Scientist: A tryptophan on a strand of our target, the Streptomyces DNA mismatch repair protein MutT, offers a broad ring for a 79-residue minibinder to rest against.

The target is: MSRLHLSPLGFSAQEITAVVELYASNPEYCRAAGEYDPDDVQHEQVASDLRAEVTTDGCEVLLARDQENSVIGLISLLHQHPGDGHPWIAMLIVHGAMQRRGLGRRLADLAEDRFRAAGRDNLRLCVFESMPSSLAFWTTLGWQEVRRGATNEHGRPVIVLQKMLT

The starting binder is: MTIDEAIDEIIRLYKKYLGDLEMRVKLRKKFKKFLKENKGNPKLTTEAYKRLIEKFRKELPDKEDLLIEFPYPVPMRAY

The two are predicted to dock like this:
Amino acid sequence: MSRLHLSPLGFSAQEITAVVELYASNPEYCRAAGEYDPDDVQHEQVASDLRAEVTTDGCEVLLARDQENSVIGLISLLHQHPGDGHPWIAMLIVHGAMQRRGLGRRLADLAEDRFRAAGRDNLRLCVFESMPSSLAFWTTLGWQEVRRGATNEHGRPVIVLQKMLT
Amino acid sequence: MTIDEAIDEIIRLYKKYLGDLEMRVKLRKKFKKFLKENKGNPKLTTEAYKRLIEKFRKELPDKEDLLIEFPYPVPMRAY
């Protein structure tokens, strides 16, 4: 089984192009989120959004790479969400060509281990109401729904999920 | 309009339009645009959202679940 490793986003042109490809290879997610047009993901917009993320206090943006150092995913972690004070997985995306191979579970496990090692008792994320496959994925991993009612920046309703870390 | 006045206004309008998702998006975009036009300083933007969250929690304590709608400057995303 090939090893995955995480590395901080370095903002090279090659890395930004790889992130553009992650979004472009996930058209259902792009349409659900309303953030990027999957047929025309703009490098400048992606770079600008990622810059805003890495300059946010307590935010980490990490590239997931395989043994050949190819970018196969991205995970964004927020150590304390300003709205609720909890730690969050702000983003977890796997390249569309690499899905259904257990990589999403492996990235989720890495995030959980990172926050557990930091002494956190829980972890939160949200999924779009319009993506029942995402809800099923996280529910199968032991995450439980804690609330609805909030929307993302583009008005798309989300479901907040939580997992207690032991 | 001051930052404090903008905070009071978005909270007042949130109280009025709580059930209207499209209005909540419009209000958040207007507030974000106000902060961008009145400064562009990330520290002042962070301070403005901290004050908004504090006052929101005080004035709408039964709606704390909506506080995640105010993430600065990290947009909420999901798998």
């Amino acid at each position: 089984m090939s090893r995955l490793h995480l590395s901080p986003l370095g903002f090279s042109a090659q890395e930004i192009t790889a992130v553009v490809e992650l979004y472009a290879s996930n058209p259902e997610y792009c349409r659900a989120a309303g953030e990027y047009d999957p047929d025309d993901v703009q490098h400048e917009q992606v770079a600008s959004d990622l810059r805003a993320e890495v300059t946010t206090d307590g935010c980490e943006v990490l590239l997931a790479r395989d043994q050949e150092n190819s970018v196969i995913g991205l995970i964004s972690l927020l150590h304390q969400h300003p709205g609720d004070g909890h730690p969050w997985i702000a983003m977890l995306i796997v390249h569309g060509a690499m899905q259904r191979r257990g990589l999403g579970r492996r990235l989720a496990d890495l995030a959980e281990d990172r926050f557990r090692a930091a002494g956190r008792d829980n972890l939160r994320l949200c999924v779009f109401e319009s993506m029942p496959s995402s809800l099923a994925f996280w529910t199968t991993l032991g995450w439980q729904e804690v609330r609805r009612g909030a929307t993302n920046e583009h008005g798309r309703p989300v479901i907040v999920l939580q997992k207690m870390l032991t | 309009m001051t930052i404090d006045e903008a905070i009071d206004e978005i909270i007042r309008l949130y109280k009025k339009y709580l059930g209207d998702l499209e209005m909540r998006v419009k209000l958040r975009k207007k507030f974000k645009k106000f902060l961008k036009e009145n400064k562009g300083n990330p520290k002042l933007t962070t301070e403005a959202y901290k004050r908004l969250i504090e006052k929101f929690r005080k004035e709408l304590p039964d709606k704390e679940d909506l506080l995640i709608e105010f993430p600065y400057p990290v947009p909420m995303r999901a798998y």

How should I take the results?

Colleague: The structures and binding outcomes are all computed, not measured, and may be mistaken.

Scientist: What does Arg24Ile + Phe56Tyr + Pro75Arg + Tyr79Phe do, across the binder's helices and tail loop?

Colleague: Predicted binding is far weaker. Arg24 originally hydrogen-bonds to the backbone of target Gly149, which isoleucine's side chain cannot do, and Tyr79 lies against target Leu92 and Trp138. The candidate has no reliable placement, so I can't single out a cause.

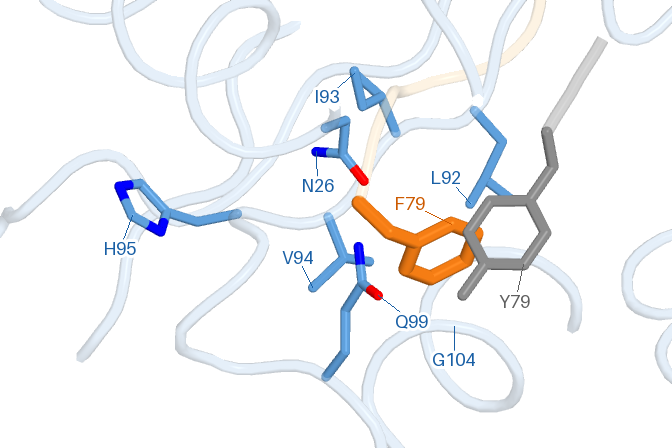
Tyr79Phe is overlaid on the earlier pose near target Leu92 and Ile93, with the old side chain gray, the new one orange and target residues blue. These views use one predicted model apiece and draw its polar contacts as dashes; the text follows the consensus of the predictions, so the two can differ.

Scientist: And Glu69Ala, in the binder's loop?

Colleague: Predicted affinity falls. Glutamate hydrogen-bonds to target Thr151 and its backbone, whereas alanine just touches target Asn152, and the binder shifts. Those bonds may hold the loop in register.

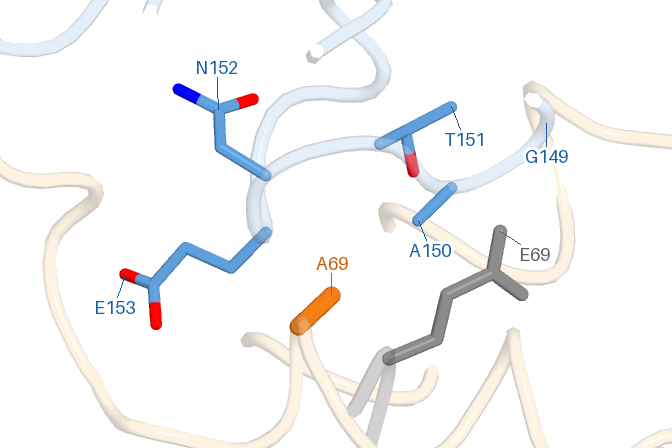
Glu69Ala is shown with target Ala150, Thr151 and Asn152.

Scientist: What about Glu69Asp?

Colleague: It is far inferior by the score, with no dependable pose. Aspartate keeps the charge but is one carbon shorter, suggesting that reach toward target Thr151 matters.

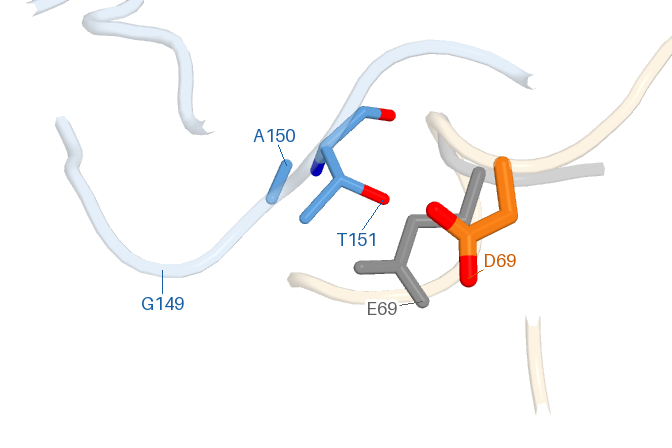
Glu69Asp is shown with target Gly149, Ala150 and Thr151.

Scientist: How does Ile53Arg fare, in the binder's third helix?

Colleague: Predicted affinity rises sharply, making this the current lead. Isoleucine rests on target Pro82, while arginine meets target Gly83 and hydrogen-bonds to its backbone. Binder Lys43 also gains a salt bridge to target Glu153, so the helix may sit more favorably overall.

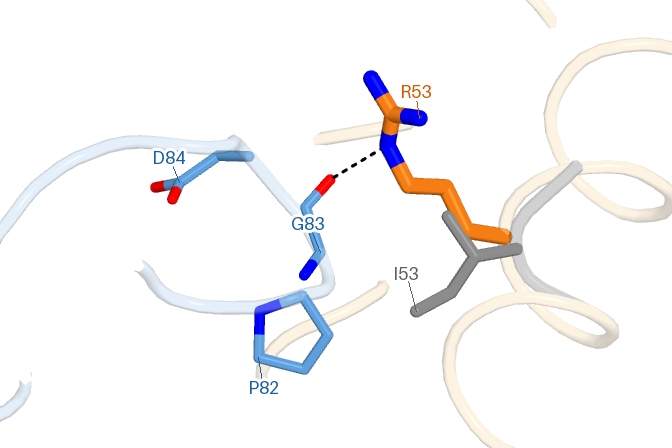
Ile53Arg is shown with target Pro82, Gly83 and Asp84.

Scientist: On that background, what about Asp65Glu in the loop?

Colleague: Predicted binding is essentially unchanged, and the current lead stays. Either acid lies against target Arg147, so extra length seems to add little.

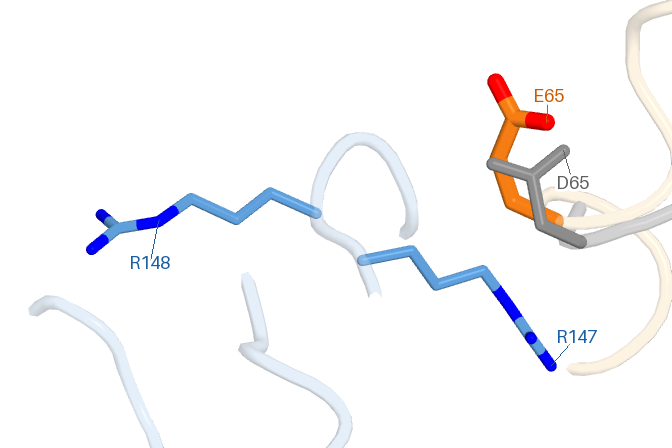
Asp65Glu is shown with target Arg147 and Arg148.

Scientist: And Glu69Phe?

Colleague: That is expected to hurt badly, and no convincing pose emerges. Glutamate fits against target Ala150 and bonds to the backbone of target Thr151. A bulky ring without polar groups probably suits that spot poorly.

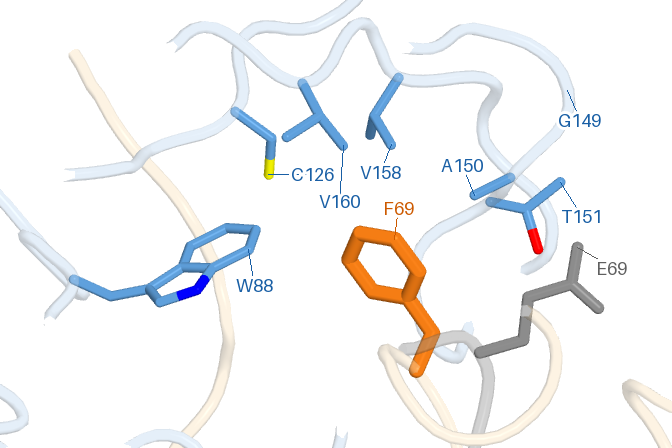
Glu69Phe is shown with target Trp88, Ala150 and Thr151.

Scientist: What happens with Arg24Asn + Val74Gln + Arg77Thr + Tyr79Asn, mostly in the tail?

Colleague: Predicted affinity falls steeply. In the current lead, Val74 nestles against target Cys59 and Leu78, and Arg77 forms salt bridges with target Glu35 and Glu53. Losing both nonpolar packing and charge could explain it, but the candidate's placement is uncertain.

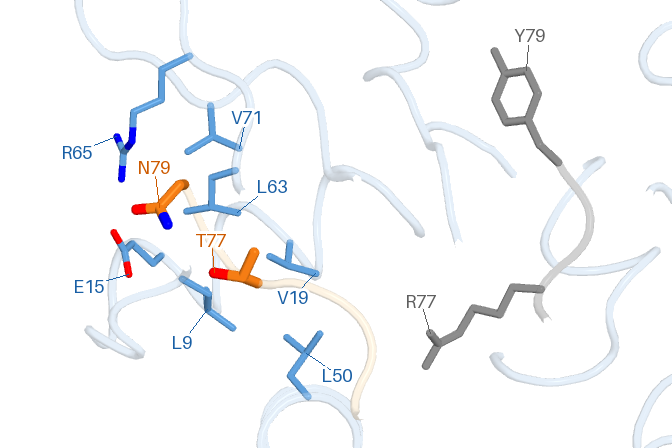
Arg77Thr + Tyr79Asn is overlaid on the earlier pose, with target Glu15, Val19 and Leu50.

Scientist: How about Met76Leu, also in the tail?

Colleague: Predicted binding is stronger, and it becomes the current lead. Both side chains touch target His81, Trp88 and Ala90, so the contacts don't explain the gain. Less flexible leucine may settle against the tryptophan at a lower cost.

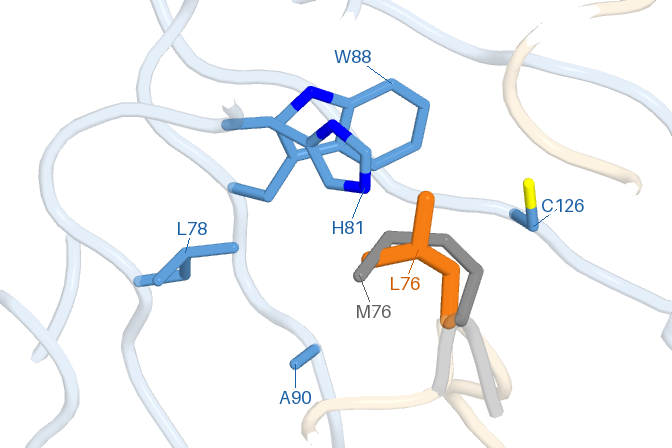
Met76Leu is shown with target His81, Trp88 and Ala90.

Scientist: And Leu76Lys?

Colleague: By the score, it is far inferior. Lysine still reaches target His81 and Trp88 but loses Ala90, and binder Lys32 loses its salt bridge to target Glu153. Putting a charge in this largely nonpolar patch is probably costly.

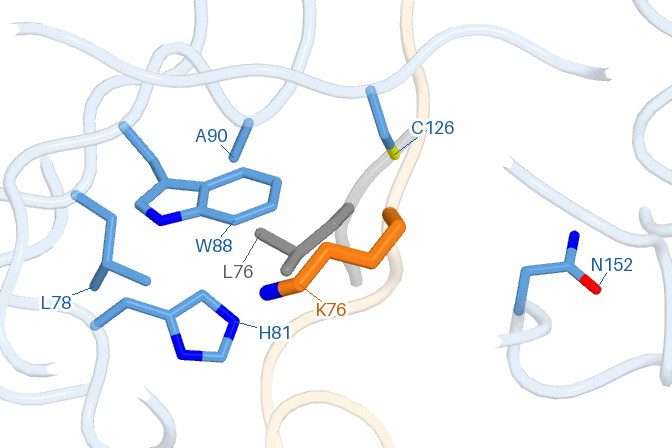
Leu76Lys is shown with target His81, Trp88 and Ala90.

Scientist: What about Thr46Ser + Arg53Ile + Leu76Met + Ala78Gly, spanning the third helix and tail?

Colleague: Predicted binding is much weaker. This undoes both earlier gains, and Ser46 gives up threonine's contact with target Pro82. Gly78 also loses alanine's packing against target Leu125 and backbone bond to target Cys126. Their separate costs are unknown.

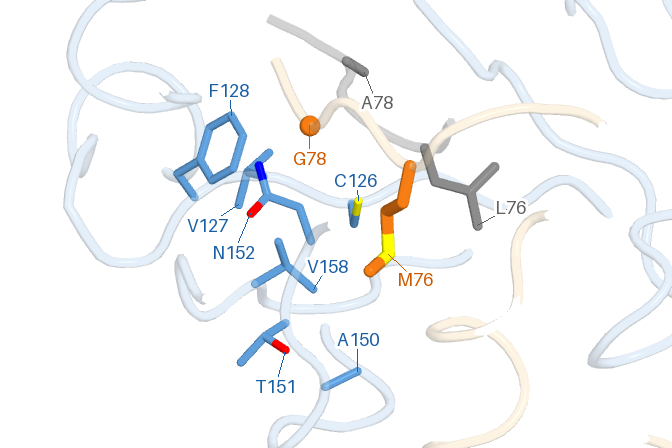
Leu76Met + Ala78Gly is shown with target Cys126, Thr151 and Val158.

Scientist: And Leu21Ile + Asp65Glu + Arg77Lys + Ala78Gly?

Colleague: Together they are expected to hurt greatly. Lys77 keeps the salt bridges to target Glu35 and Glu53, but loses the backbone bond to target Ala90 and contact with target Met91 and Phe128. Charge alone may be insufficient, though Gly78 also loses contacts and the binder shifts.

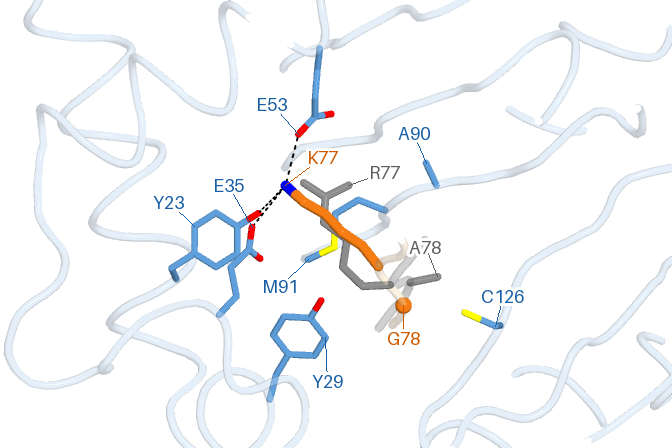
Arg77Lys + Ala78Gly is shown with target Glu35, Glu53, Ala90 and Cys126.

Scientist: How does Arg57His + Pro75Ile + Leu76Thr + Tyr79Trp compare?

Colleague: It is inferior by the score. At the binder's tip, Trp79 spreads onto target Val94 and Phe137, but Thr76 keeps only target Trp88 among leucine's partners. Thinner packing there may outweigh anything the larger ring adds.

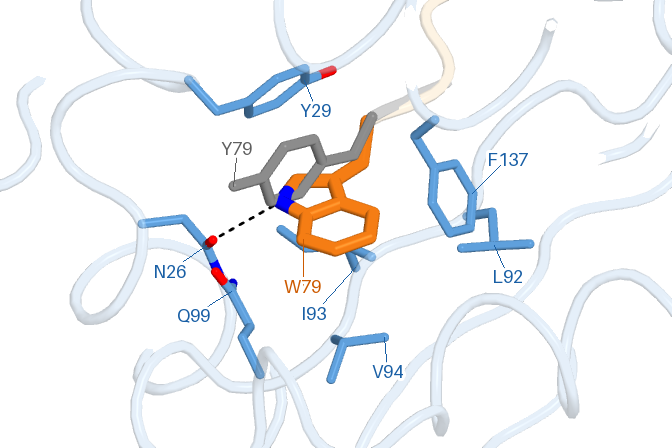
Tyr79Trp is shown with target Tyr29, Leu92, Val94 and Phe137.

Scientist: What does Glu69Gly do?

Colleague: Predicted affinity falls. Glycine only grazes target Thr151, losing glutamate's hydrogen bond and its contact with target Ala150. The binder's loop may also become floppier.

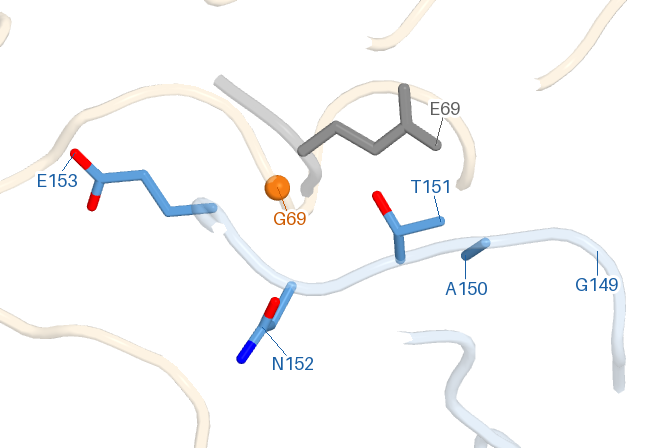
Glu69Gly is shown with target Ala150, Thr151 and Asn152.

Scientist: And Pro75Arg alone, in the tail?

Colleague: It is about level by the score, so proline stays. Proline touches target Glu53, while arginine forms salt bridges with target Glu35, Asp49 and Glu53. The cost of shedding water and losing proline's rigidity may cancel that attraction.

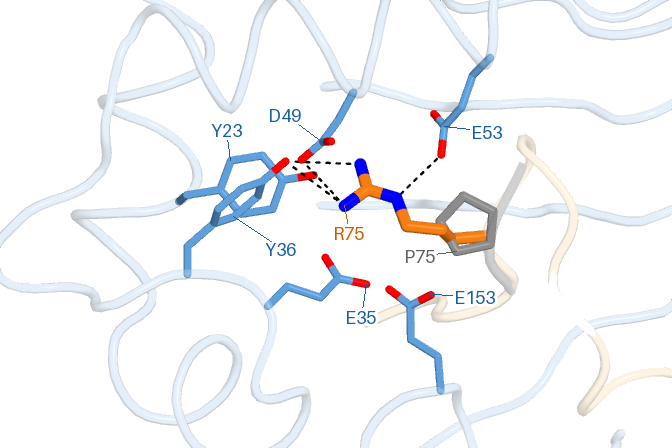
Pro75Arg is shown with target Glu35, Tyr36, Asp49 and Glu53.

Scientist: What about Arg28Glu + Lys32His + Lys50Arg + Ala78Ser, mainly in the helices?

Colleague: Predicted binding is far weaker, with no trustworthy pose. In the current lead's second helix, Arg28 hydrogen-bonds to target Thr151 and Asn152, and Lys32 pairs with target Glu153. Making that face more negative plausibly disfavors it beside the acid.

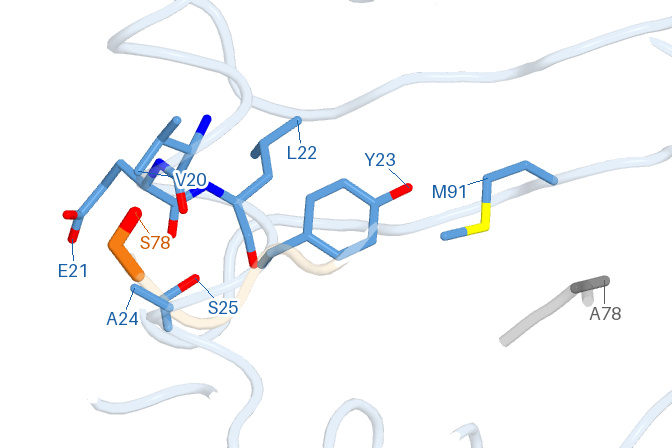
Ala78Ser is overlaid on the earlier pose, with target Leu22, Tyr23 and Met91.

Scientist: How does Gly19Asp + Arg53Ala + Asp65Glu + Tyr79Phe fare?

Colleague: It is superior by the score and becomes the current lead. Tyr79 hydrogen-bonds to target Gln99, whereas Phe79, lacking the hydroxyl, sits among target Ile89, Met91, Leu92, Leu125 and Trp138 and pairs its backbone with target Cys126. That burial may help, though no candidate isolates it. Asp19 has no lasting contact, and Glu65 stays on target Arg147. Ala53 still touches target Gly83, so the earlier gain there may owe more to removing isoleucine than to adding arginine.

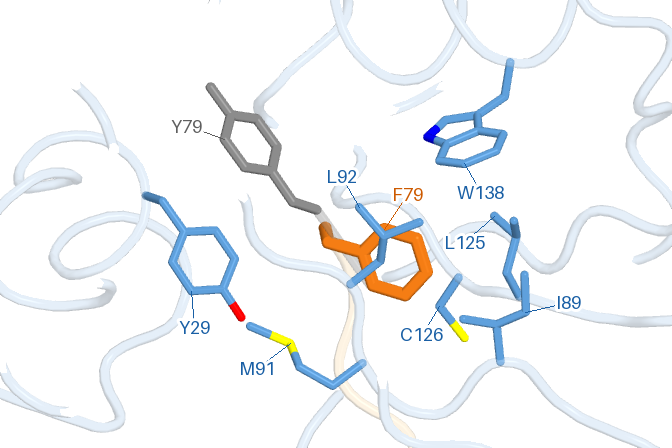
Tyr79Phe is shown with target Ile89, Leu92, Leu125 and Trp138.

Scientist: And Val25Arg + Thr46Val + Tyr49Leu + Arg77Leu?

Colleague: Predicted affinity falls a long way, and the binder can't be placed reliably. Tyr49 ordinarily covers target His81, Pro82 and Gly83, and Leu77 cannot replace arginine's salt bridges. Either substitution could contribute.

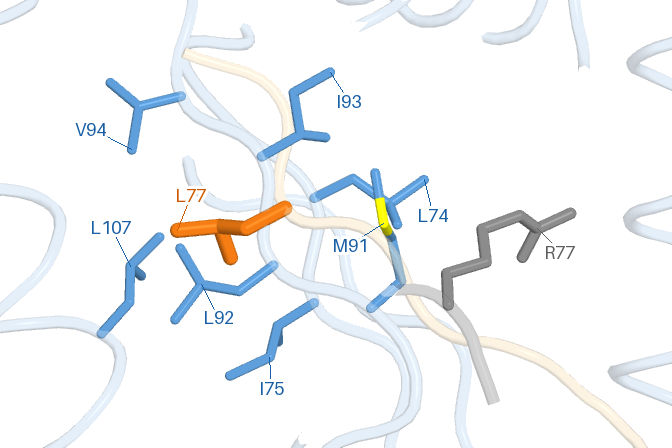
Arg77Leu is overlaid on the earlier pose, with target Met91, Leu92 and Ile93.

Scientist: What about Lys50Arg + Tyr72Ser + Ala78Ser + Phe79Val?

Colleague: That is expected to hurt considerably. Arg50 and Ser78 keep their predecessors' partners, but Ser72 loses target Thr56 and Pro82, and Val79 no longer reaches target Ile89. Removing the two rings probably leaves space unfilled.

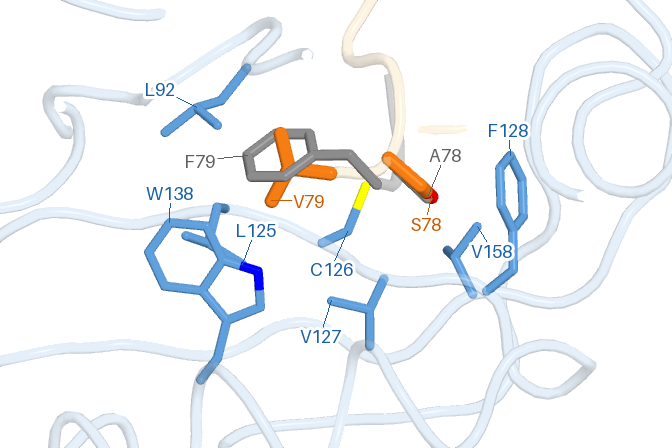
Phe79Val + Ala78Ser is shown with target Leu92, Cys126, Phe128 and Trp138.

Scientist: Which candidate is best overall?

Colleague: The one carrying Gly19Asp + Ile53Ala + Asp65Glu + Met76Leu + Tyr79Phe relative to the start. Its predicted binding is far stronger than the starting binder's, and its interface is modelled with confidence.

Its sequence is: MTIDEAIDEIIRLYKKYLDDLEMRVKLRKKFKKFLKENKGNPKLTTEAYKRLAEKFRKELPDKEELLIEFPYPVPLRAF

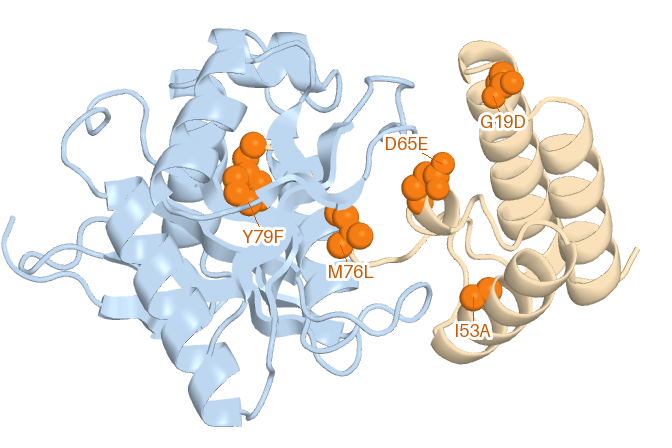
The final complex shows the target in pale blue and the binder in pale orange, with side chains that differ from the start as orange spheres.

Scientist: So what does this target want from a binder?

Colleague: The predictions favor a closely fitted tail. The clearest evidence supports leucine at binder position 76, against target Trp88 and Ala90, and glutamate at 69, bonding to target Thr151. At binder position 53, arginine or alanine beside target Gly83 appears preferable to isoleucine.

Combined substitutions suggest, less firmly, keeping binder Arg77 between target Glu35 and Glu53, Ala78 along the target's Cys126 strand, and Phe79 in the nonpolar pocket by target Trp138. They also support packing from binder Tyr49, Tyr72 and Val74, and positive side chains at 24, 28 and 32 facing the target loop from Gly149 to Glu153.

The predictions disfavor lysine at binder position 76, shortening Glu69 or making it aromatic, and probably shrinking the tail's packed side chains. Extra salt bridges from position 75 bring no clear predicted gain.